The starting design is a 64-residue minibinder that lays two helices against its target, aminodeoxychorismate synthase component 2.

Target sequence: MLLLIDNYDSFTWNLYQYFCELGAEVVVKRNDEVTLAEISTLAPAKLVISPGPCTPSEAGISLAAIEHFAGKLPILGVCLGHQAIAQAFGATIIRAEKVMHGKTSAISHNNSGVFRGLNNPLTVTRYHSLIIDSATLPDSFDITAWTDKREIMGIRHREMDLEGVQFHPESILSEQGHQLLANFLSR

Starting binder sequence: GKELAKRLIIEQRLTTDYYLKKFYDIAVEAAEEGDKKKFNKAYEASQKLSKAFLKIVKELKKFV

Modelled complex:
Amino acid sequence: MLLLIDNYDSFTWNLYQYFCELGAEVVVKRNDEVTLAEISTLAPAKLVISPGPCTPSEAGISLAAIEHFAGKLPILGVCLGHQAIAQAFGATIIRAEKVMHGKTSAISHNNSGVFRGLNNPLTVTRYHSLIIDSATLPDSFDITAWTDKREIMGIRHREMDLEGVQFHPESILSEQGHQLLANFLSR
Amino acid sequence: GKELAKRLIIEQRLTTDYYLKKFYDIAVEAAEEGDKKKFNKAYEASQKLSKAFLKIVKELKKFV
Repeated sequence: MLLLIDNYDSFTWNLYQYFCELGAEVVVKRNDEVTLAEISTLAPAKLVISPGPCTPSEAGISLAAIEHFAGKLPILGVCLGHQAIAQAFGATIIRAEKVMHGKTSAISHNNSGVFRGLNNPLTVTRYHSLIIDSATLPDSFDITAWTDKREIMGIRHREMDLEGVQFHPESILSEQGHQLLANFLSR
Repeated sequence: GKELAKRLIIEQRLTTDYYLKKFYDIAVEAAEEGDKKKFNKAYEASQKLSKAFLKIVKELKKFV
């Protein structure tokens, strides 16, 4: 069973559907409708932190869930969730130079984690005004994907099964979104 | 038959994503303005649309 923490995102059910199409049993809980104790009782095999319109600090239980469960089960953060993972480990989240409003970008990646076996460069859909400040990313994370302007598009913890992507694999305009999510499910 | 159902699922996903983008834009604008009512309306509309799409896909998949 995969637990998806919904940060009040308009696209949460696209992400849900992609995981269900891959054969996952998915439970969706809003970020203010579940506690750490309840998550422990549910005993999910994997945790996913959804996109959302706010900052990581405003994303309900998301930061606390990352802090508590990191290293205990696989965690994937998408867009806001990616930023929340970085912030939970001390990175600063800053405003991007350009607000991306449903536009695609070609990104490079290092063929690790969720990027294993994907096209490189990969075309992805971006919906964000915030980005990880690369100067503040702890050394415990690898940068797994980036734009030609060196904007961070993916991170992966070196020792824990803890990974994030800044873009939206659940968008129909993103290349290989199902394969990316399947790479997460196969761990 | 099966090819028609597969095509319809793709077309419904494209249409749904188009409207979800509209509701997302409204929700982000509302959040920036501190307009909680407008935010909740856009979010709830997106939830209703997504759930309707899931039901449609479930029925179409019976023919795939």

Binder helix 1 runs from target I172 past F11 and Y127 to H101 and P53. Helix 2 covers target Y8, R30, W13 and Q17, and each helix forms a salt bridge to target E21. All structures and binding changes here are computed predictions, not laboratory measurements. Substitutions are always in the binder, and each mutant is made from the running best, initially the starting design.

## Mutant 1

Problem: Is the variant with R13→F and S46→G worth pursuing for binding?

Solution: No, it is predicted to bind worse and is set aside. Binder R13 makes a salt bridge with target E21 and rests on I172, while binder S46 touches target S10. Phenylalanine removes the charge and glycine removes the side chain. Either could matter, but the mutant cannot be placed reliably on the target.

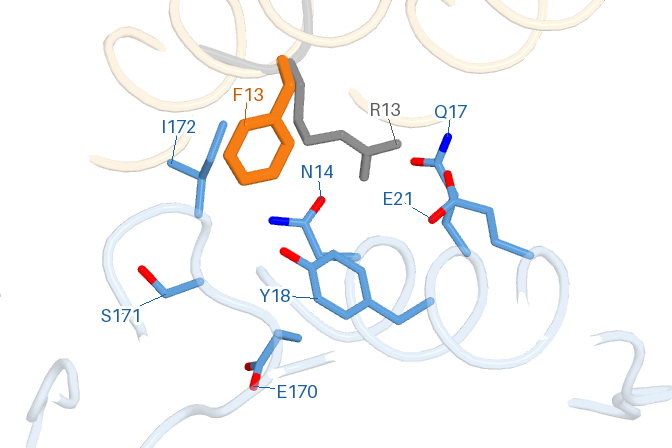
R13→F overlaid on the earlier pose near target E21 and I172, with the old side chain gray, the new one orange and target residues blue. Only one of the repeated predictions is pictured each time, with dashes for its possible hydrogen bonds; the text follows the consensus of the predictions, so the two can differ.

## Mutant 2

Problem: Can F53→N with L54→I be regarded as beneficial for engagement of the target?

Solution: Yes, the pair is predicted to be beneficial, and both are carried forward. On helix 2, binder F53 only leans on target Q17, whereas N53 hydrogen-bonds to it, a natural pairing of amides. Binder I54 keeps leucine's contact with target Q17 and also reaches Y16. This mutant alone cannot divide the credit.

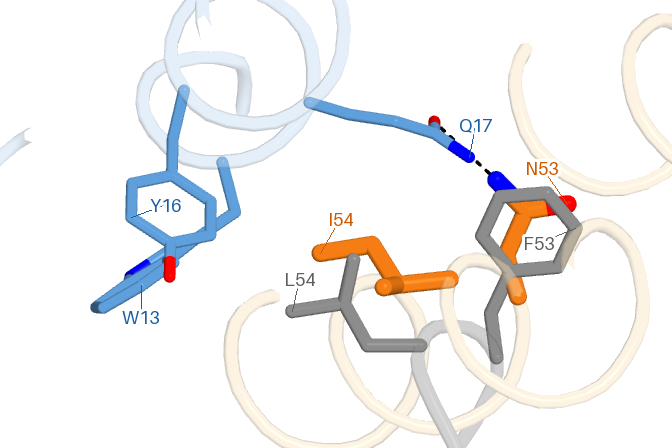
F53→N and L54→I beside target W13, Y16 and Q17.

## Mutant 3

Problem: How do D25→S and S46→Y alter the way the binder recognises the target?

Solution: Predicted recognition worsens sharply, and neither is kept. Binder D25 hydrogen-bonds to target H101, and binder S46 sits against target S10. No dependable arrangement emerges for the mutant. Tyrosine may be too bulky for the space serine occupies, though its effect is not isolated.

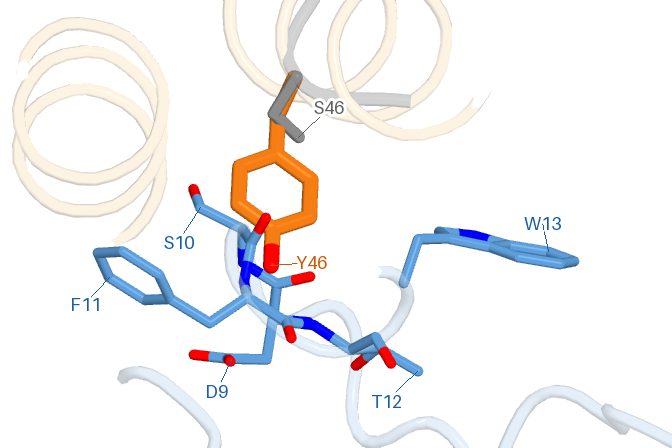
S46→Y overlaid on the earlier pose near target D9, S10 and W13.

## Mutant 4

Problem: Is binding to the target lower or higher after D17→N and L20→K?

Solution: Much lower, by prediction, so the running best stands. On helix 1, binder D17 hydrogen-bonds to target N14 and the I172 backbone, while binder L20 lies against target F11. The new contacts are uncertain. Losing the carboxylate, or putting a charge into a hydrophobic contact, could account for the drop.

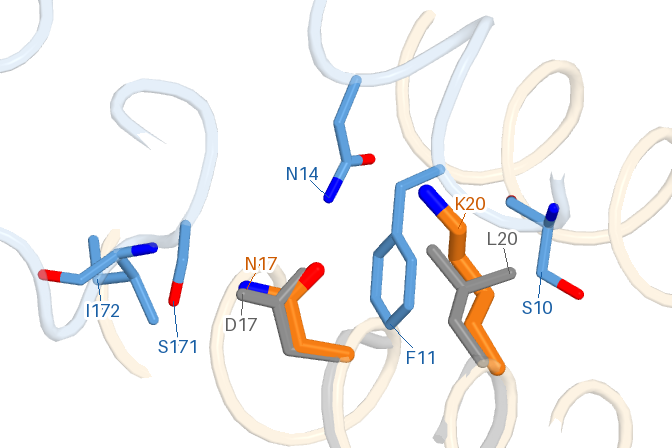
D17→N and L20→K overlaid on the earlier pose near target F11, N14 and I172.

## Mutant 5

Problem: Do L20→N and Q47→T bring about stronger binding than that of the running best?

Solution: No; predicted binding is about the same, and the pair is not adopted. Binder N20 retains the contact with target F11 and adds a hydrogen bond to the S10 backbone. Binder T47 loses glutamine's hydrogen bond to target W13 and scarcely reaches it. Elsewhere, binder K21 gains a bond to the target H101 backbone, while binder Y24 leaves target F11. Gains and losses may cancel.

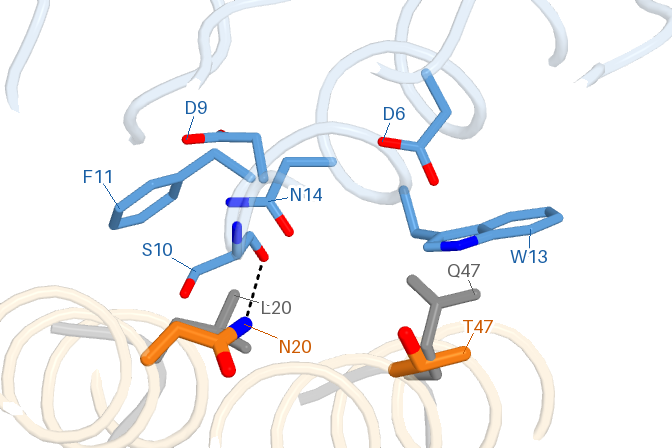
L20→N and Q47→T with target S10, F11 and W13.

## Mutant 6

Problem: Is the S50→T variant worth pursuing for binding?

Solution: No, it is expected to bind worse, so serine stays. Binder S50, on helix 2, lies against target W13. Threonine keeps the hydroxyl and adds only a methyl group, yet the binder's placement becomes uncertain. This suggests there is little spare room beside the tryptophan ring.

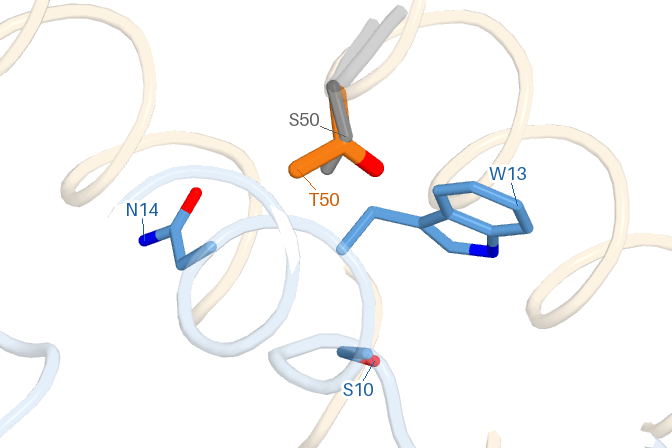
S50→T beside target S10, W13 and N14.

## Mutant 7

Problem: Can D17→M with Y24→N be regarded as beneficial for engagement of the target?

Solution: No, the pair is predicted to be highly detrimental and is dropped. Methionine cannot reproduce the hydrogen bonds of binder D17 to target N14 and I172. Asparagine lacks the ring that binder Y24 sets against target S10 and F11. With no trustworthy model of this complex, either loss remains a possible cause.

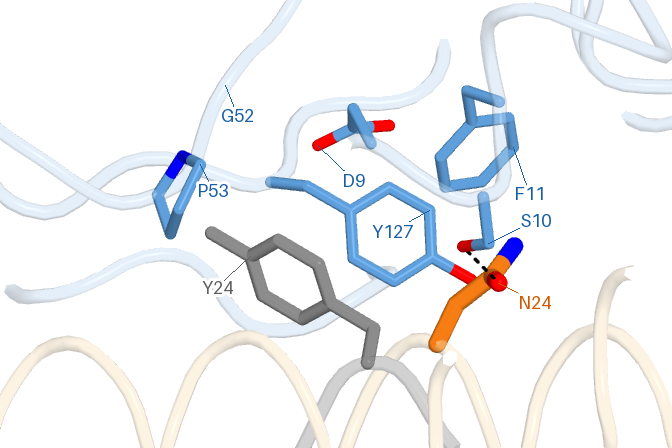
Y24→N near target S10, F11, P53 and Y127.

## Mutant 8

Problem: How does A27→Q alter the way the binder recognises the target?

Solution: Predicted recognition improves, and this mutant becomes the running best. Binder A27, on helix 1, has no lasting contact with the target. The longer glutamine reaches the backbone of target Y8 and hydrogen-bonds to it, which probably explains the gain.

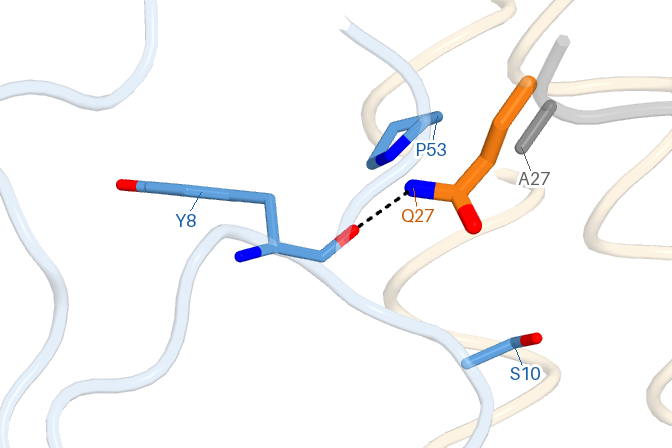
A27→Q with target Y8, S10 and P53.

## Mutant 9

Problem: Is binding to the target lower or higher after K21→G?

Solution: Higher, as modelled, and glycine is carried forward. Binder K21 rests on target Y127, whereas G21 only grazes that residue and target F11. Further along helix 1, binder Q27 gains contact with target P53. Removing the long, charged side chain may let the helix settle more favorably.

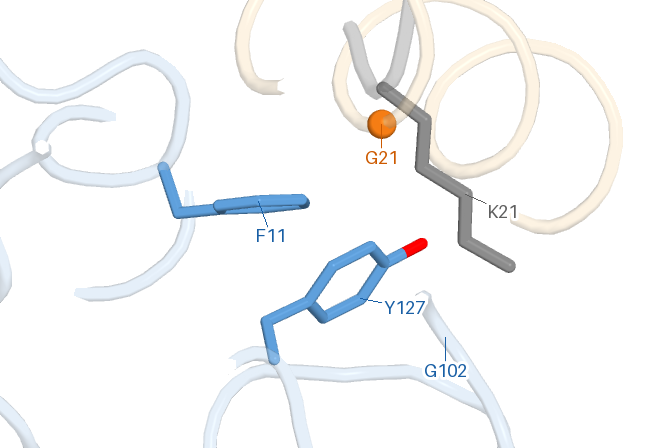
K21→G near target F11, G102 and Y127.

## Mutant 10

Problem: Does I54→L bring about stronger binding than that of the running best?

Solution: No, predicted binding weakens, and isoleucine stays. Binder I54 touches target W13, Y16 and Q17, while leucine misses Y16. The two side chains are isomers, so shape appears to matter here. This reversal isolates one substitution from mutant 2 and supports a contribution from I54 itself.

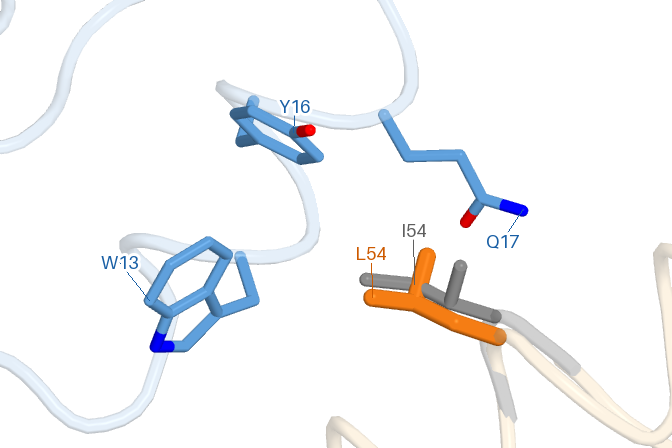
I54→L beside target W13, Y16 and Q17.

## Mutant 11

Problem: Is the variant with F39→V and N53→Q worth pursuing for binding?

Solution: No, it is predicted to bind far worse and is discarded. On helix 2, binder F39 nestles against target Y8 and P53, but the shorter valine holds neither. Binder Q53 preserves the hydrogen bond to target Q17, while binder L20 loses contact with target S10. The missing aromatic ring is the likelier cause, although the substitutions are not tested separately.

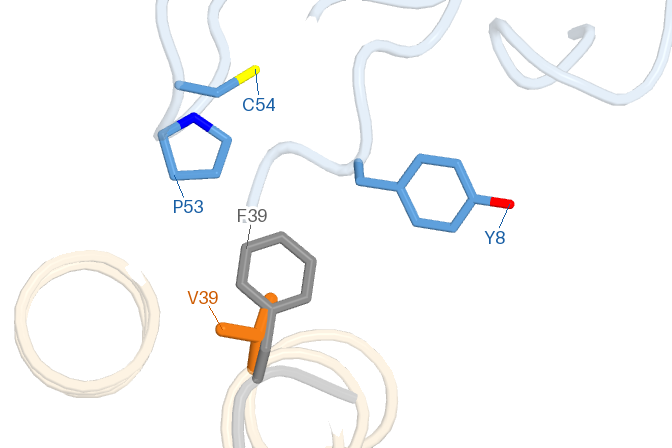
F39→V near target Y8, P53 and C54.

## Mutant 12

Problem: Can Y43→V with I54→K be regarded as beneficial for engagement of the target?

Solution: No, the computed effect is strongly detrimental, and neither is kept. Binder Y43 hydrogen-bonds to target D6 and R30 and lies against Y8. Valine has neither its reach nor its hydroxyl. Lysine puts a charge where binder I54 meets target W13 and Y16. Both changes could hurt, but the mutant's position is too uncertain to show how.

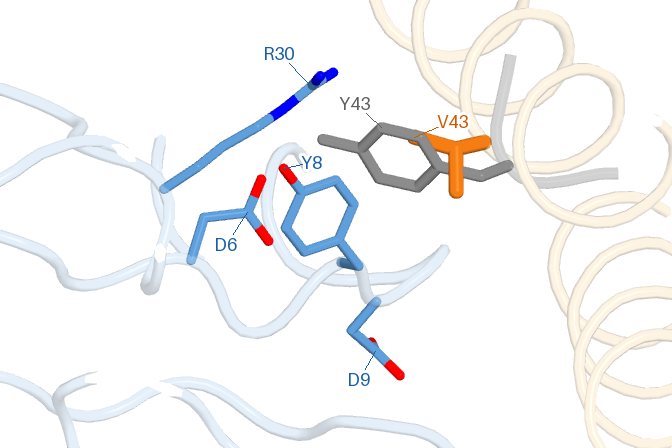
Y43→V with target D6, Y8, D9 and R30.

## Mutant 13

Problem: How do L20→F and Y24→F alter the way the binder recognises the target?

Solution: Predicted recognition is essentially unchanged, so the running best stands. Binder F20 keeps leucine's contacts with target S10 and F11, adding N14 and a backbone hydrogen bond to S10. Binder F24 still meets target P53 and Y127 but leaves F11, and binder D17 gains a bond to target S171. The extra contacts bring no net benefit, and the tyrosine hydroxyl seems dispensable in this setting.

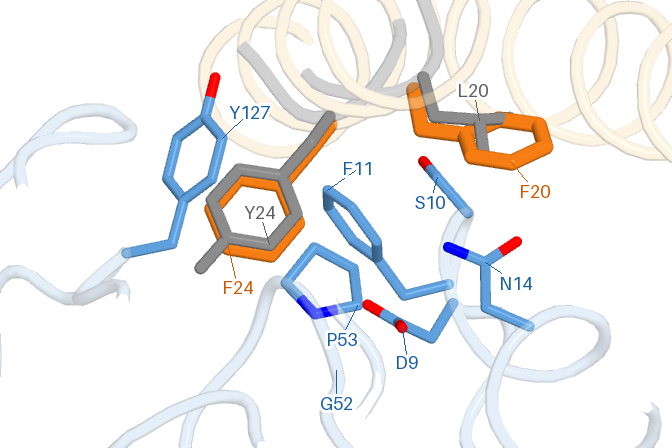
L20→F and Y24→F among target S10, F11, N14, P53 and Y127.

## Mutant 14

Problem: Is binding to the target lower or higher after L20→T?

Solution: Lower, by prediction, so leucine remains. Binder T20 touches target S10 and F11 as leucine does, and binder D17 and S46 even gain hydrogen bonds to target S171 and S10, respectively. The contacts do not explain the decline. Polarity alone is a doubtful reason too, since asparagine is tolerated here in mutant 5.

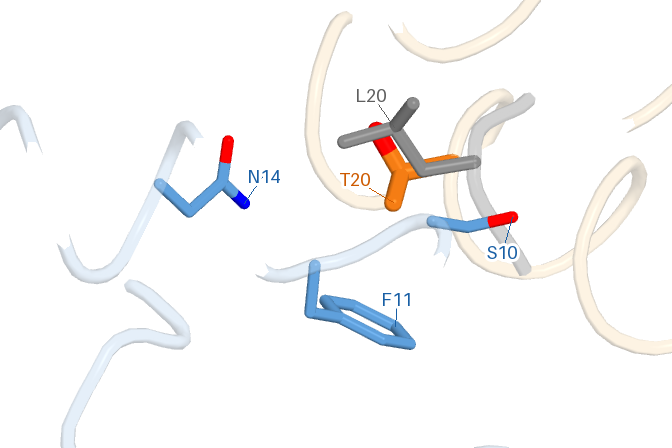
L20→T beside target S10, F11 and N14.

## Mutant 15

Problem: Does Y24→Q bring about stronger binding than that of the running best?

Solution: No; modelled binding roughly matches it, and tyrosine is retained. Binder Y24 lies among target F11, P53 and Y127, and its backbone hydrogen-bonds to target S10. Glutamine exchanges these contacts for a hydrogen bond to target D9. A polar interaction can apparently stand in for the ring here.

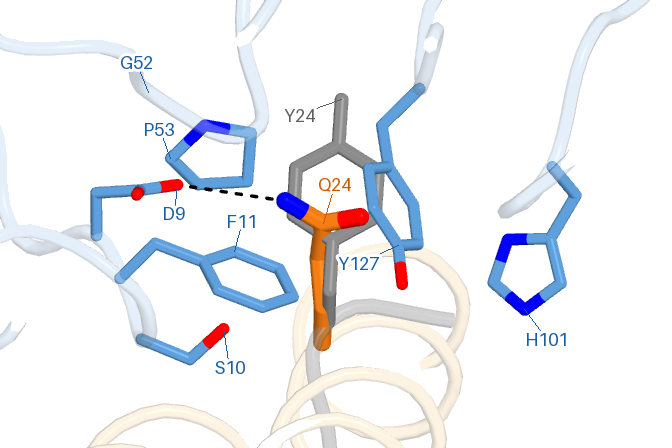
Y24→Q near target D9, S10, F11, P53 and Y127.

## Mutant 16

Problem: Is the variant with D25→I and S50→G worth pursuing for binding?

Solution: Yes, it is predicted to bind far better and becomes the running best. Binder I25 gives up aspartate's hydrogen bond to target H101 but still rests against it. Binder G50 has little of serine's contact with target W13. Elsewhere, binder D17 trades its bonds to target N14 and I172 for one to S171 while nestling against S171 and I172, and binder L14 leaves target L173. A nonpolar partner for target H101 and more room for W13 may reseat the binder. The latter fits the S50→T result, but neither substitution can claim the gain alone.

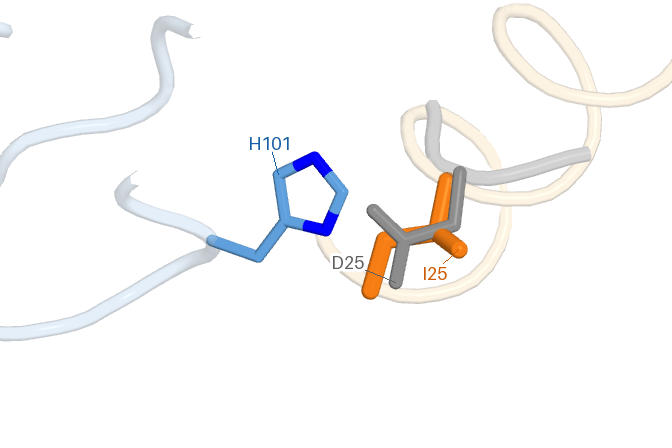
D25→I beside target H101.

## Mutant 17

Problem: Can L14→D with K51→G be regarded as beneficial for engagement of the target?

Solution: No, the pair is predicted to be severely detrimental and is rejected. Binder L14 sits against target I172, which aspartate hardly reaches, and glycine removes the contact of binder K51 with target W13. Binder R13 also loses target I172, and binder D17 loses target S171. A charge beside this hydrophobic spot may loosen helix 1, though the loss on helix 2 could contribute.

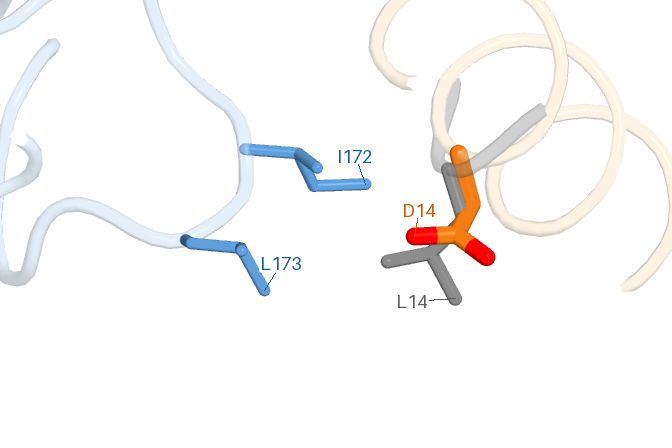
L14→D near target I172 and L173.

## The overall best design

Mutant 16 is the best of the series and is predicted to bind far better than the starting design. It carries K21→G, D25→I, A27→Q, S50→G, F53→N and L54→I, and its interface is modelled with confidence.

Final binder sequence: GKELAKRLIIEQRLTTDYYLGKFYIIQVEAAEEGDKKKFNKAYEASQKLGKANIKIVKELKKFV

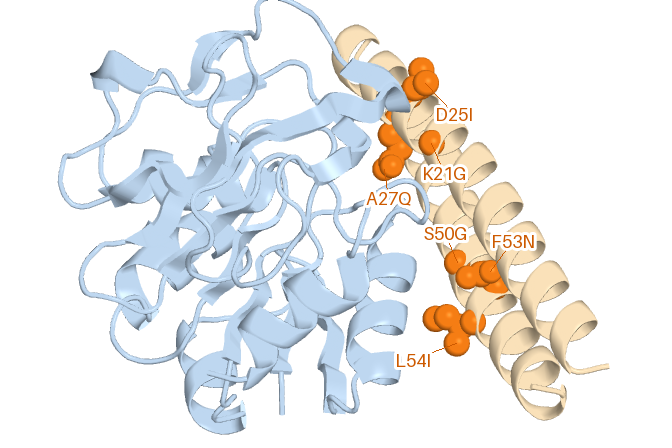
The whole final complex, with the target pale blue, the binder pale orange and side chains that differ from the start as orange spheres.

## What this target wants from a binder

On binder helix 1, the predictions favor glutamine at 27, reaching the target Y8 backbone and P53, and glycine over lysine at 21. Evidence from paired substitutions also supports arginine at 13 for target E21, a hydrophobic residue at 14 for target I172, aspartate at 17 for target S171, and isoleucine at 25 for target H101. Binder positions 20 and 24 accept some aromatic or amide alternatives without a predicted gain.

On helix 2, the predictions favor isoleucine over leucine at 54, against target W13, Y16 and Q17. Paired substitutions point to an aromatic ring at 39 for target Y8 and P53, tyrosine at 43 for target D6 and R30, and an amide at 53 for target Q17. Small residues appear to suit binder positions 46 and 50, with serine facing target S10 and glycine facing target W13, which binder Q47 and K51 also contact.

The predictions argue against threonine at binder position 20 or 50. Less directly, they discourage bulk at 46, new charges at 14, 20 or 54, replacing aspartate at 17, and shrinking the aromatic residues at 39 and 43.